The binder covers a surface on a tail fiber assembly protein from Desulfuromonadia that runs from a largely hydrophobic helix face across strands bearing several glutamates. The binder is a 79-residue helical miniprotein that meets this surface with its second and third helices.

Target sequence: MKAYQFNEATGLYEGEIFEDSATLPYVGGVTTVAPPEYGAGQVPVFDAAAQQWELLPVAIVRQLILGRNQ

Starting binder: PSAKETIRRYENFIRYIDRNFYKSDEGLDENLAEAEELIRLLKAALAEAPEEDQFGIIQMIAKARFVRRQIKRKMAALA

Modelled complex:
């Protein structure tokens, strides 16, 4: 089934993948919730606790990325 | 390397992956190393990038990380 990969440390959307529905609950960093459409000033970031995507300003996402080693 | 050089290296790597990755199991170690290095270099470029360039560099980081995961999955499948 189609799933959507995100970075587990930052939530940054990384792209679409295909994952077996039987293994999907055991694969980290993927969701079946599709990211919303977004423009150049915003980036989809997955909130795993809420199980939903947020569109965050580029400046915020930059800080999230630079604050991690991953 | 400069941001411009990093972006060119990223573009060359993605072109190579698009042409070759799904046709061959060769060079996985080298491809993994290149993806990891590009992620590091792209983060350095992002740190110094002017505002108008940051969105594009973030997208390159996301793509490089996606490619890295695909390489790791193929390596695991072949092990």
């Amino acid at each position: 089934m189609k799933a959507y990969q995100f970075n587990e440390a930052t939530g940054l959307y990384e792209g679409e993948i295909f994952e077996d529905s039987a293994t999907l609950p055991y694969v980290g960093g993927v969701t079946t919730v599709a990211p919303p459409e977004y423009g150049a000033g915003q980036v989809p970031v997955f909130d795993a606790a809420a199980q939903q995507w947020e569109l965050l300003p580029v400046a915020i996402v930059r800080q999230l990325i630079l604050g991690r080693n991953q | 390397p400069s941001a411009k050089e990093t972006i060119r290296r990223y573009e060359n790597f993605i072109r190579y992956i698009d042409r070759n990755f799904y046709k061959s199991d060769e060079g996985l170690d080298e491809n993994l190393a290149e993806a990891e290095e590009l992620i590091r270099l792209l983060k350095a470029a992002l740190a110094e990038a002017p505002e108008e360039d940051q969105f594009g560099i973030i997208q390159m980081i996301a793509k490089a990380r996606f490619v890295r995961r695909q390489i790791k999955r193929k390596m695991a499948a072949l092990a």

All structures and binding effects here come from computation rather than experiment. Each mutant is compared with its parent, the best design so far.

Problem: What does A62L, in helix 3, do?

Solution: It is predicted to weaken binding greatly. Binder Ala62 rests against target Leu12, and the mutant has no reliable pose, perhaps because leucine needs more room.

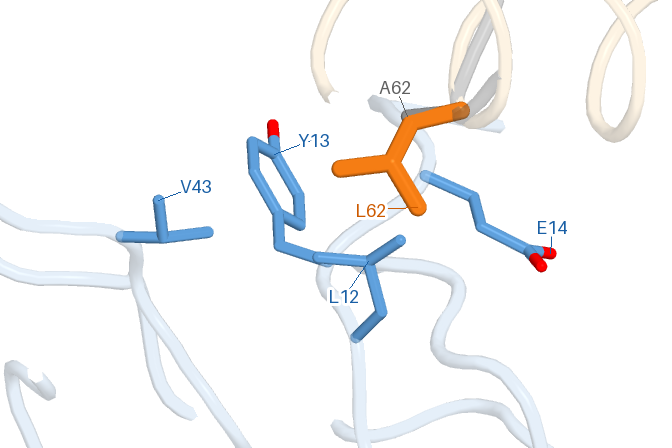
A62L overlaid on the parent's pose, with the old side chain gray, the new one orange, and target Leu12, Tyr13, Glu14 and Val43 blue. In every panel, a dashed line is a polar contact in that particular model; the text follows the consensus of the predictions, so the two can differ.

Problem: How does L28A, in helix 2, fare?

Solution: Predicted binding is about the same, and the parent stays. Neither leucine nor alanine keeps in contact with the target here.

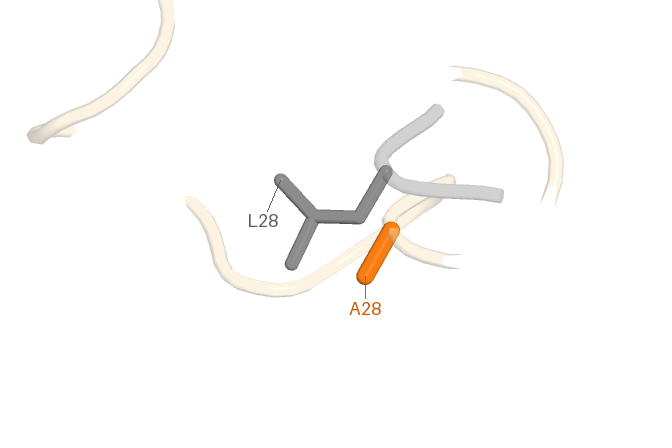
L28A, with no target residue near enough to draw.

Problem: What follows from I58L+R65K, both in helix 3?

Solution: The pair is predicted to weaken binding sharply. Binder Ile58 nestles among target Leu12, Val43, Val61 and Ile65, while binder Arg65 forms a salt bridge with target Glu14 and a hydrogen bond to the target's Gln70 backbone. The mutant cannot be placed confidently. Hydrophobicity and charge are preserved, so shape or reach may matter at either position.

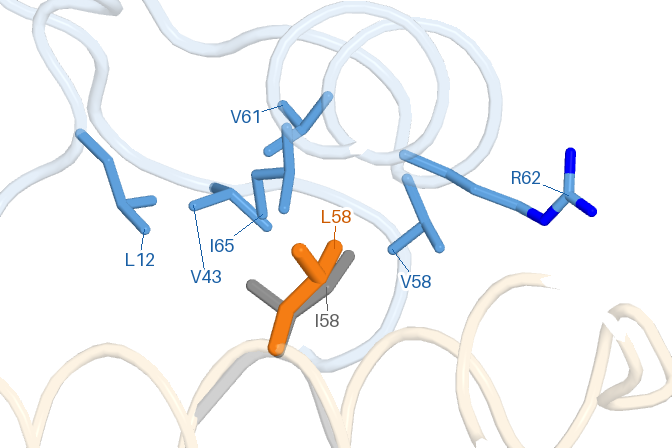
I58L overlaid on the parent's pose, among target Leu12, Val43, Val61 and Ile65.

Problem: What about A62V+R69L, on the same helix?

Solution: These replacements are predicted to weaken binding greatly, leaving no dependable pose. Valine might crowd target Leu12, and leucine cannot make binder Arg69's hydrogen bonds to target Gln5 and the Gly28 backbone. Either could be responsible.

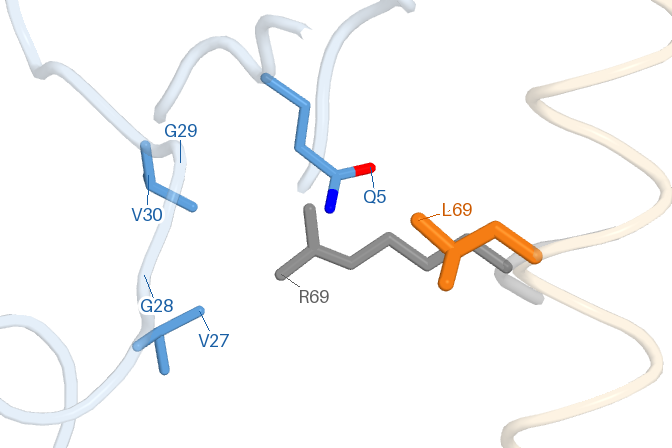
R69L beside target Gln5, Gly28 and Gly29.

Problem: How does R69E alone compare?

Solution: Reversing this charge is predicted to weaken binding severely. No convincing pose remains. Glutamate cannot donate arginine's hydrogen bonds and may be repelled by the target's acidic strands.

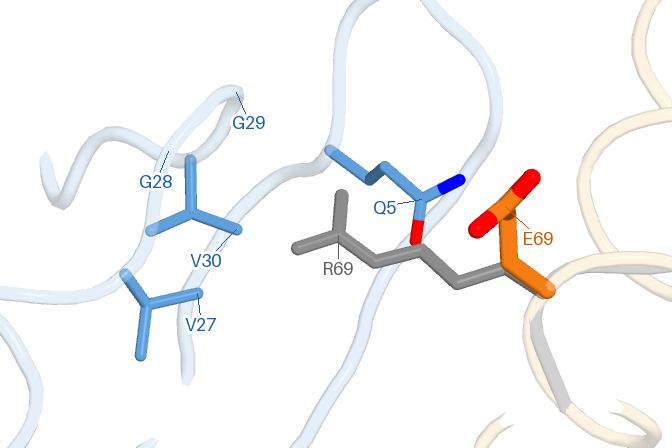
R69E overlaid on the parent's pose, near target Gln5, Gly28 and Gly29.

Problem: What happens with A62L+K63R in helix 3?

Solution: This mutant is predicted to weaken binding greatly, and its placement is uncertain. Binder Lys63 has no lasting target contact, and arginine there fails to rescue A62L, which suffices for a large loss.

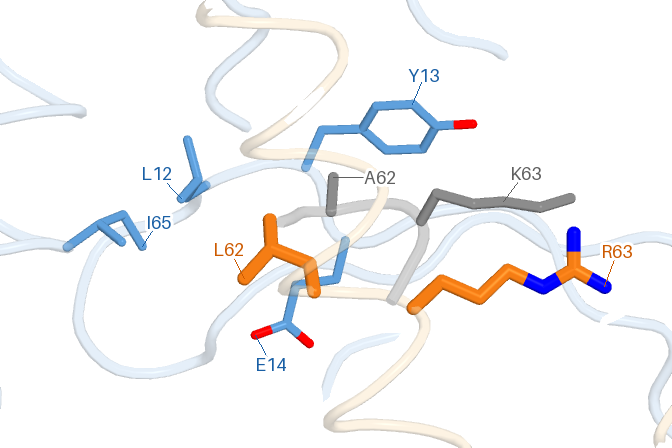
A62L+K63R near target Leu12, Tyr13, Glu14 and Ile65.

Problem: What does K43V, in helix 2, do?

Solution: It is predicted to strengthen binding, and this mutant becomes the parent. Binder Lys43 lies against target Ile65 and hydrogen-bonds to the target's Arg68 backbone, whereas valine only grazes target Ile65, Leu66 and Gln70. Elsewhere, binder Phe66 gains contact with target Glu16, and binder Arg69 loses its hydrogen bond to target Gln5. These shifts do not clearly explain the gain.

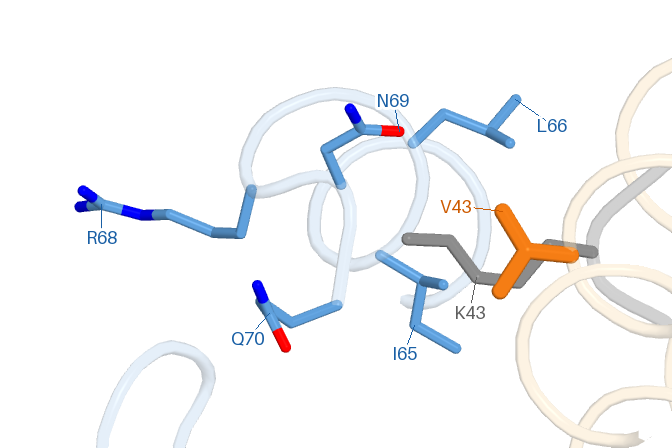
K43V beside target Ile65, Leu66, Arg68 and Gln70.

Problem: How does R73N, late in helix 3, fare?

Solution: The replacement is predicted to weaken binding. Binder Arg73 pairs with target Glu19, while the shorter, neutral asparagine holds no steady contact. Target Glu14 also loses its contact with binder Ala62 and its salt bridge to binder Arg65. Lost charge pairing plausibly explains the cost.

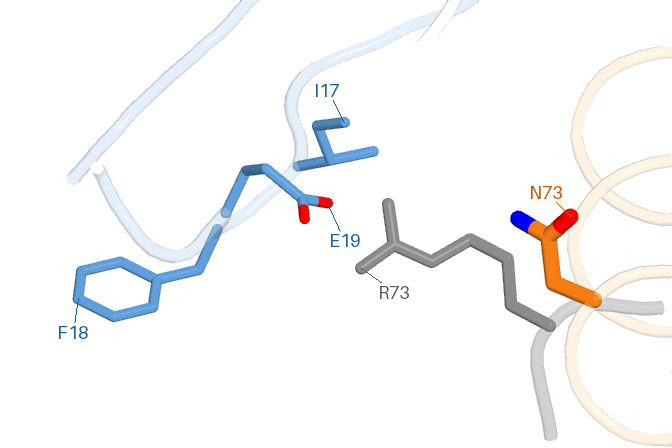
R73N near target Ile17, Phe18 and Glu19.

Problem: What comes of R65V+Q70L in helix 3?

Solution: Together they are predicted to weaken binding sharply, with no trustworthy pose. In the parent, binder Arg65 pairs with target Glu14, and binder Gln70 hydrogen-bonds to target Gln5. Hydrocarbon side chains can make neither link, though the two effects cannot be separated.

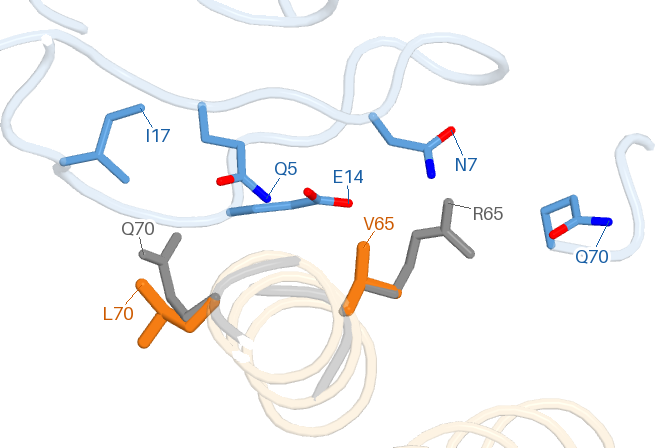
R65V+Q70L overlaid on the parent's pose, near target Gln5, Asn7 and Glu14.

Problem: What is the effect of Q59M, in helix 3?

Solution: Predicted binding is essentially unchanged, so the parent stays. Glutamine brushes target Tyr38 and methionine settles against it, but the fuller contact brings no clear benefit.

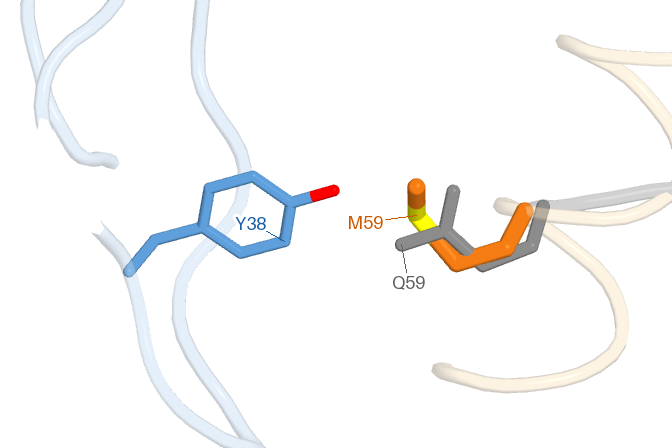
Q59M beside target Tyr38.

Problem: How does F66K, midway along helix 3, compare?

Solution: Lysine is predicted to weaken binding. Binder Phe66 spreads over target Gln5 and Glu14 through Ile17, while lysine only skims Gln5, Glu14 and Glu16. Binder Val43 gains packing with target Ile65 and binder Arg69 regains its bond to target Gln5, but binder Ala62 loses target Glu14. Despite its acidity, this patch seems to prefer a broad ring.

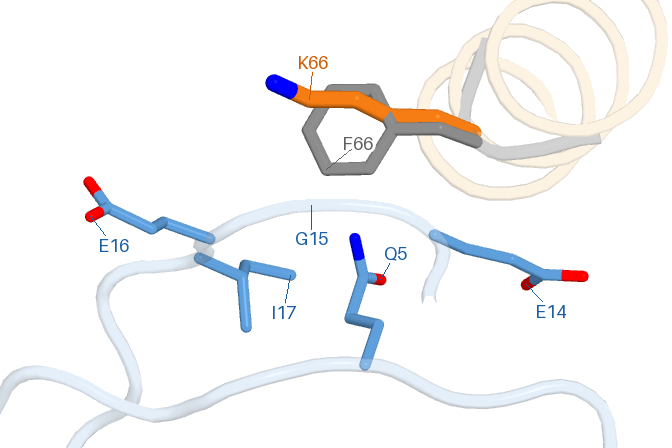
F66K over target Gln5, Glu14, Gly15, Glu16 and Ile17.

Problem: What does the neighboring replacement R65F do?

Solution: It is predicted to strengthen binding and is carried forward. The salt bridge to target Glu14 gives way to a ring lying against target Asn7, Leu12 and Glu14. Binder Val43 and Ile61 now meet target Ile65, and binder Arg69 bonds to the target's Phe6 backbone, although binder Ile58, Ala62 and Phe66 shed some contact. Aromatic packing may outweigh the exposed charge pair.

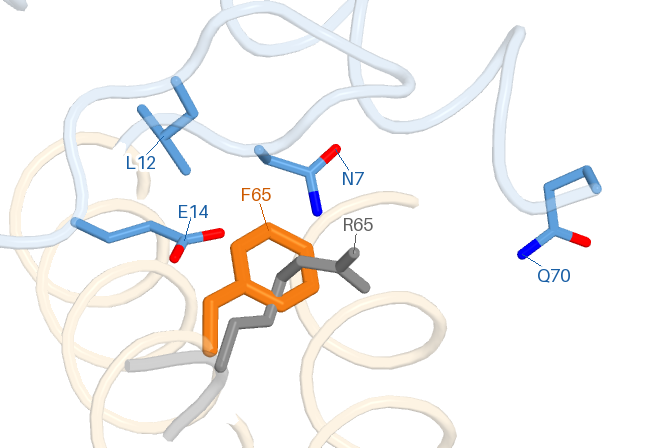
R65F among target Asn7, Leu12, Glu14 and Gln70.

Problem: What follows from F66Y+R69D in helix 3?

Solution: The combination is predicted to weaken binding greatly, and no reliable pose emerges. Tyrosine adds a hydroxyl where binder Phe66 covers target Glu14, Gly15 and Ile17. Aspartate cannot reproduce binder Arg69's salt bridge with target Glu14 or its bonds to the target's Phe6 and Gly28 backbone. The earlier R69E result makes charge reversal a likely cause, but tyrosine is untested alone.

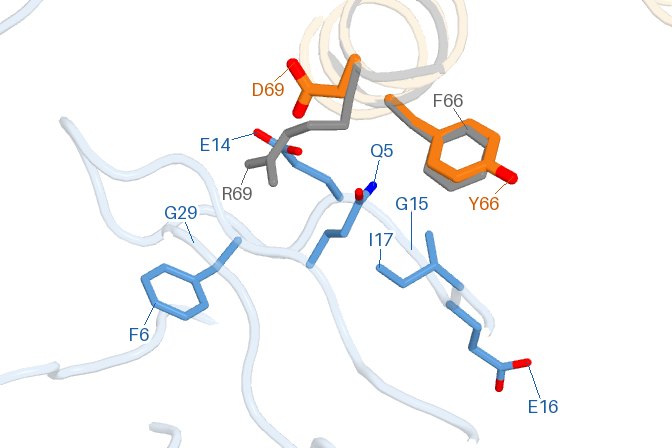
F66Y+R69D overlaid on the parent's pose, near target Gln5, Phe6, Glu14 and Ile17.

Problem: How does A3S+V43K, in helices 1 and 2, fare?

Solution: This pair is predicted to strengthen binding, giving a new parent. The binder's restored Lys43 keeps contact with target Ile65 and hydrogen-bonds to target Gln70 and the target's Arg68 backbone. Binder Leu46 gains target Leu66 and binder Arg68 bonds to the target's Gln70 backbone, while some packing elsewhere is lost. Binder position 3 makes no steady contact either way, so lysine is the likelier contributor, though it is not isolated. Given the earlier K43V gain, its value may depend on binder residue 65.

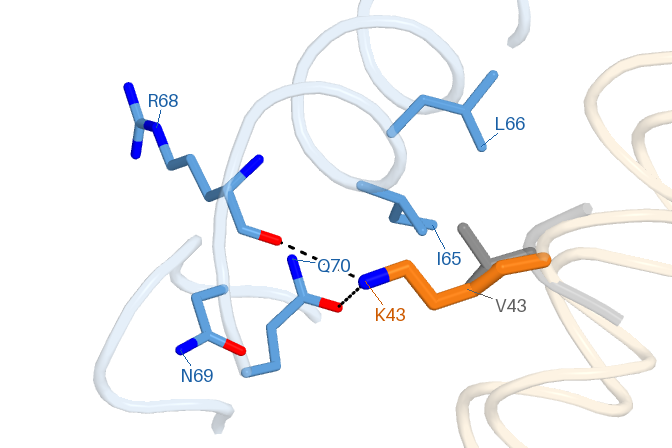
V43K beside target Ile65, Leu66, Arg68 and Gln70.

Problem: What happens with I58P+R69E in helix 3?

Solution: These are predicted to weaken binding severely, leaving the pose unresolved. Proline may distort the helix where binder Ile58 meets target Val43, Val61, Arg62 and Ile65. Glutamate, already costly alone, replaces the arginine paired with target Glu14, so proline's share is unknown.

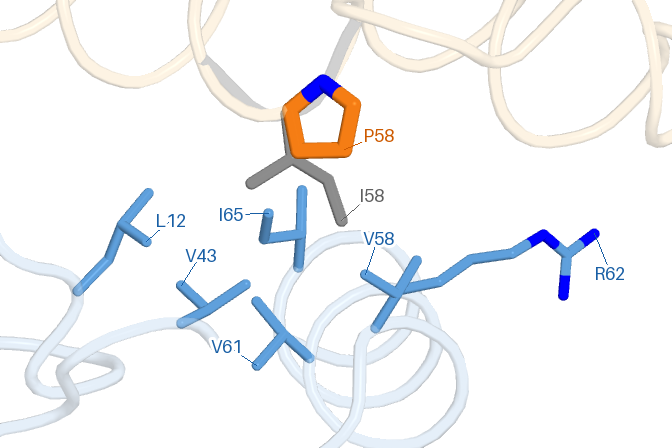
I58P overlaid on the parent's pose, among target Val43, Val61, Arg62 and Ile65.

Problem: What does F65R, in helix 3, do in this parent?

Solution: Arginine is predicted to weaken binding greatly, so the parent stays. Binder Phe65 rests against target Leu12, Glu14 and Gln70, whereas arginine offers only a hydrogen bond to that Gln70's backbone. Binder Lys43 and Arg68 lose their bonds to target Gln70, and binder Phe66 loses target Gly15, suggesting that the ring also supports nearby contacts.

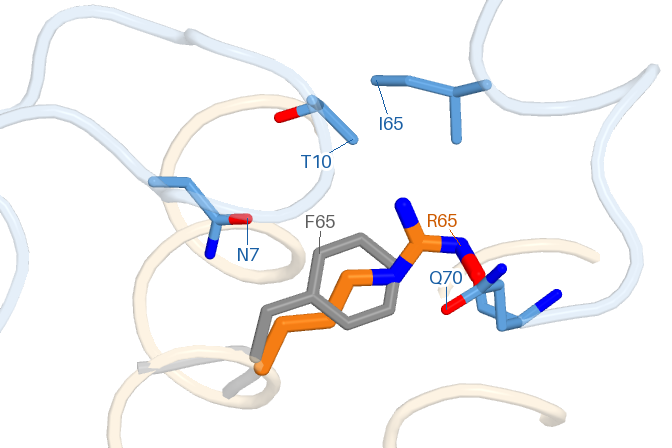
F65R, with the parent overlaid on the new pose, near target Asn7, Thr10, Ile65 and Gln70.

The best design differs from the start by A3S+R65F and is predicted to bind far more strongly, with a confidently modelled interface.

Final binder: PSSKETIRRYENFIRYIDRNFYKSDEGLDENLAEAEELIRLLKAALAEAPEEDQFGIIQMIAKAFFVRRQIKRKMAALA

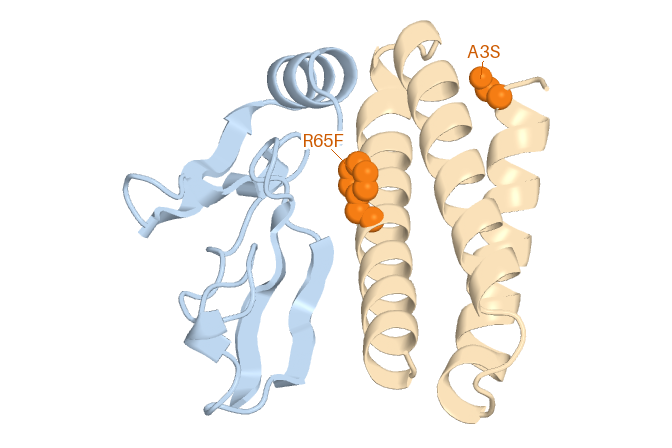
The final complex, with the target pale blue, the binder pale orange and the side chains changed by A3S+R65F as orange spheres.

The predictions favor a binder with hydrophobic Leu46, Phe55 and Ile58 against the target's helix, a small Ala62 against target Leu12, and aromatic Phe65 and Phe66 around target Glu14. Long, positive side chains flank this core: binder Arg69 reaches target Glu14 and nearby backbone, binder Arg73 pairs with target Glu19, and binder Lys43, in the Phe65 design, bonds to the target's terminal loop. The predictions argue against enlarging binder residue 62, making 69 acidic, shortening 73 to asparagine, or trading either ring at 65 and 66 for a positive charge.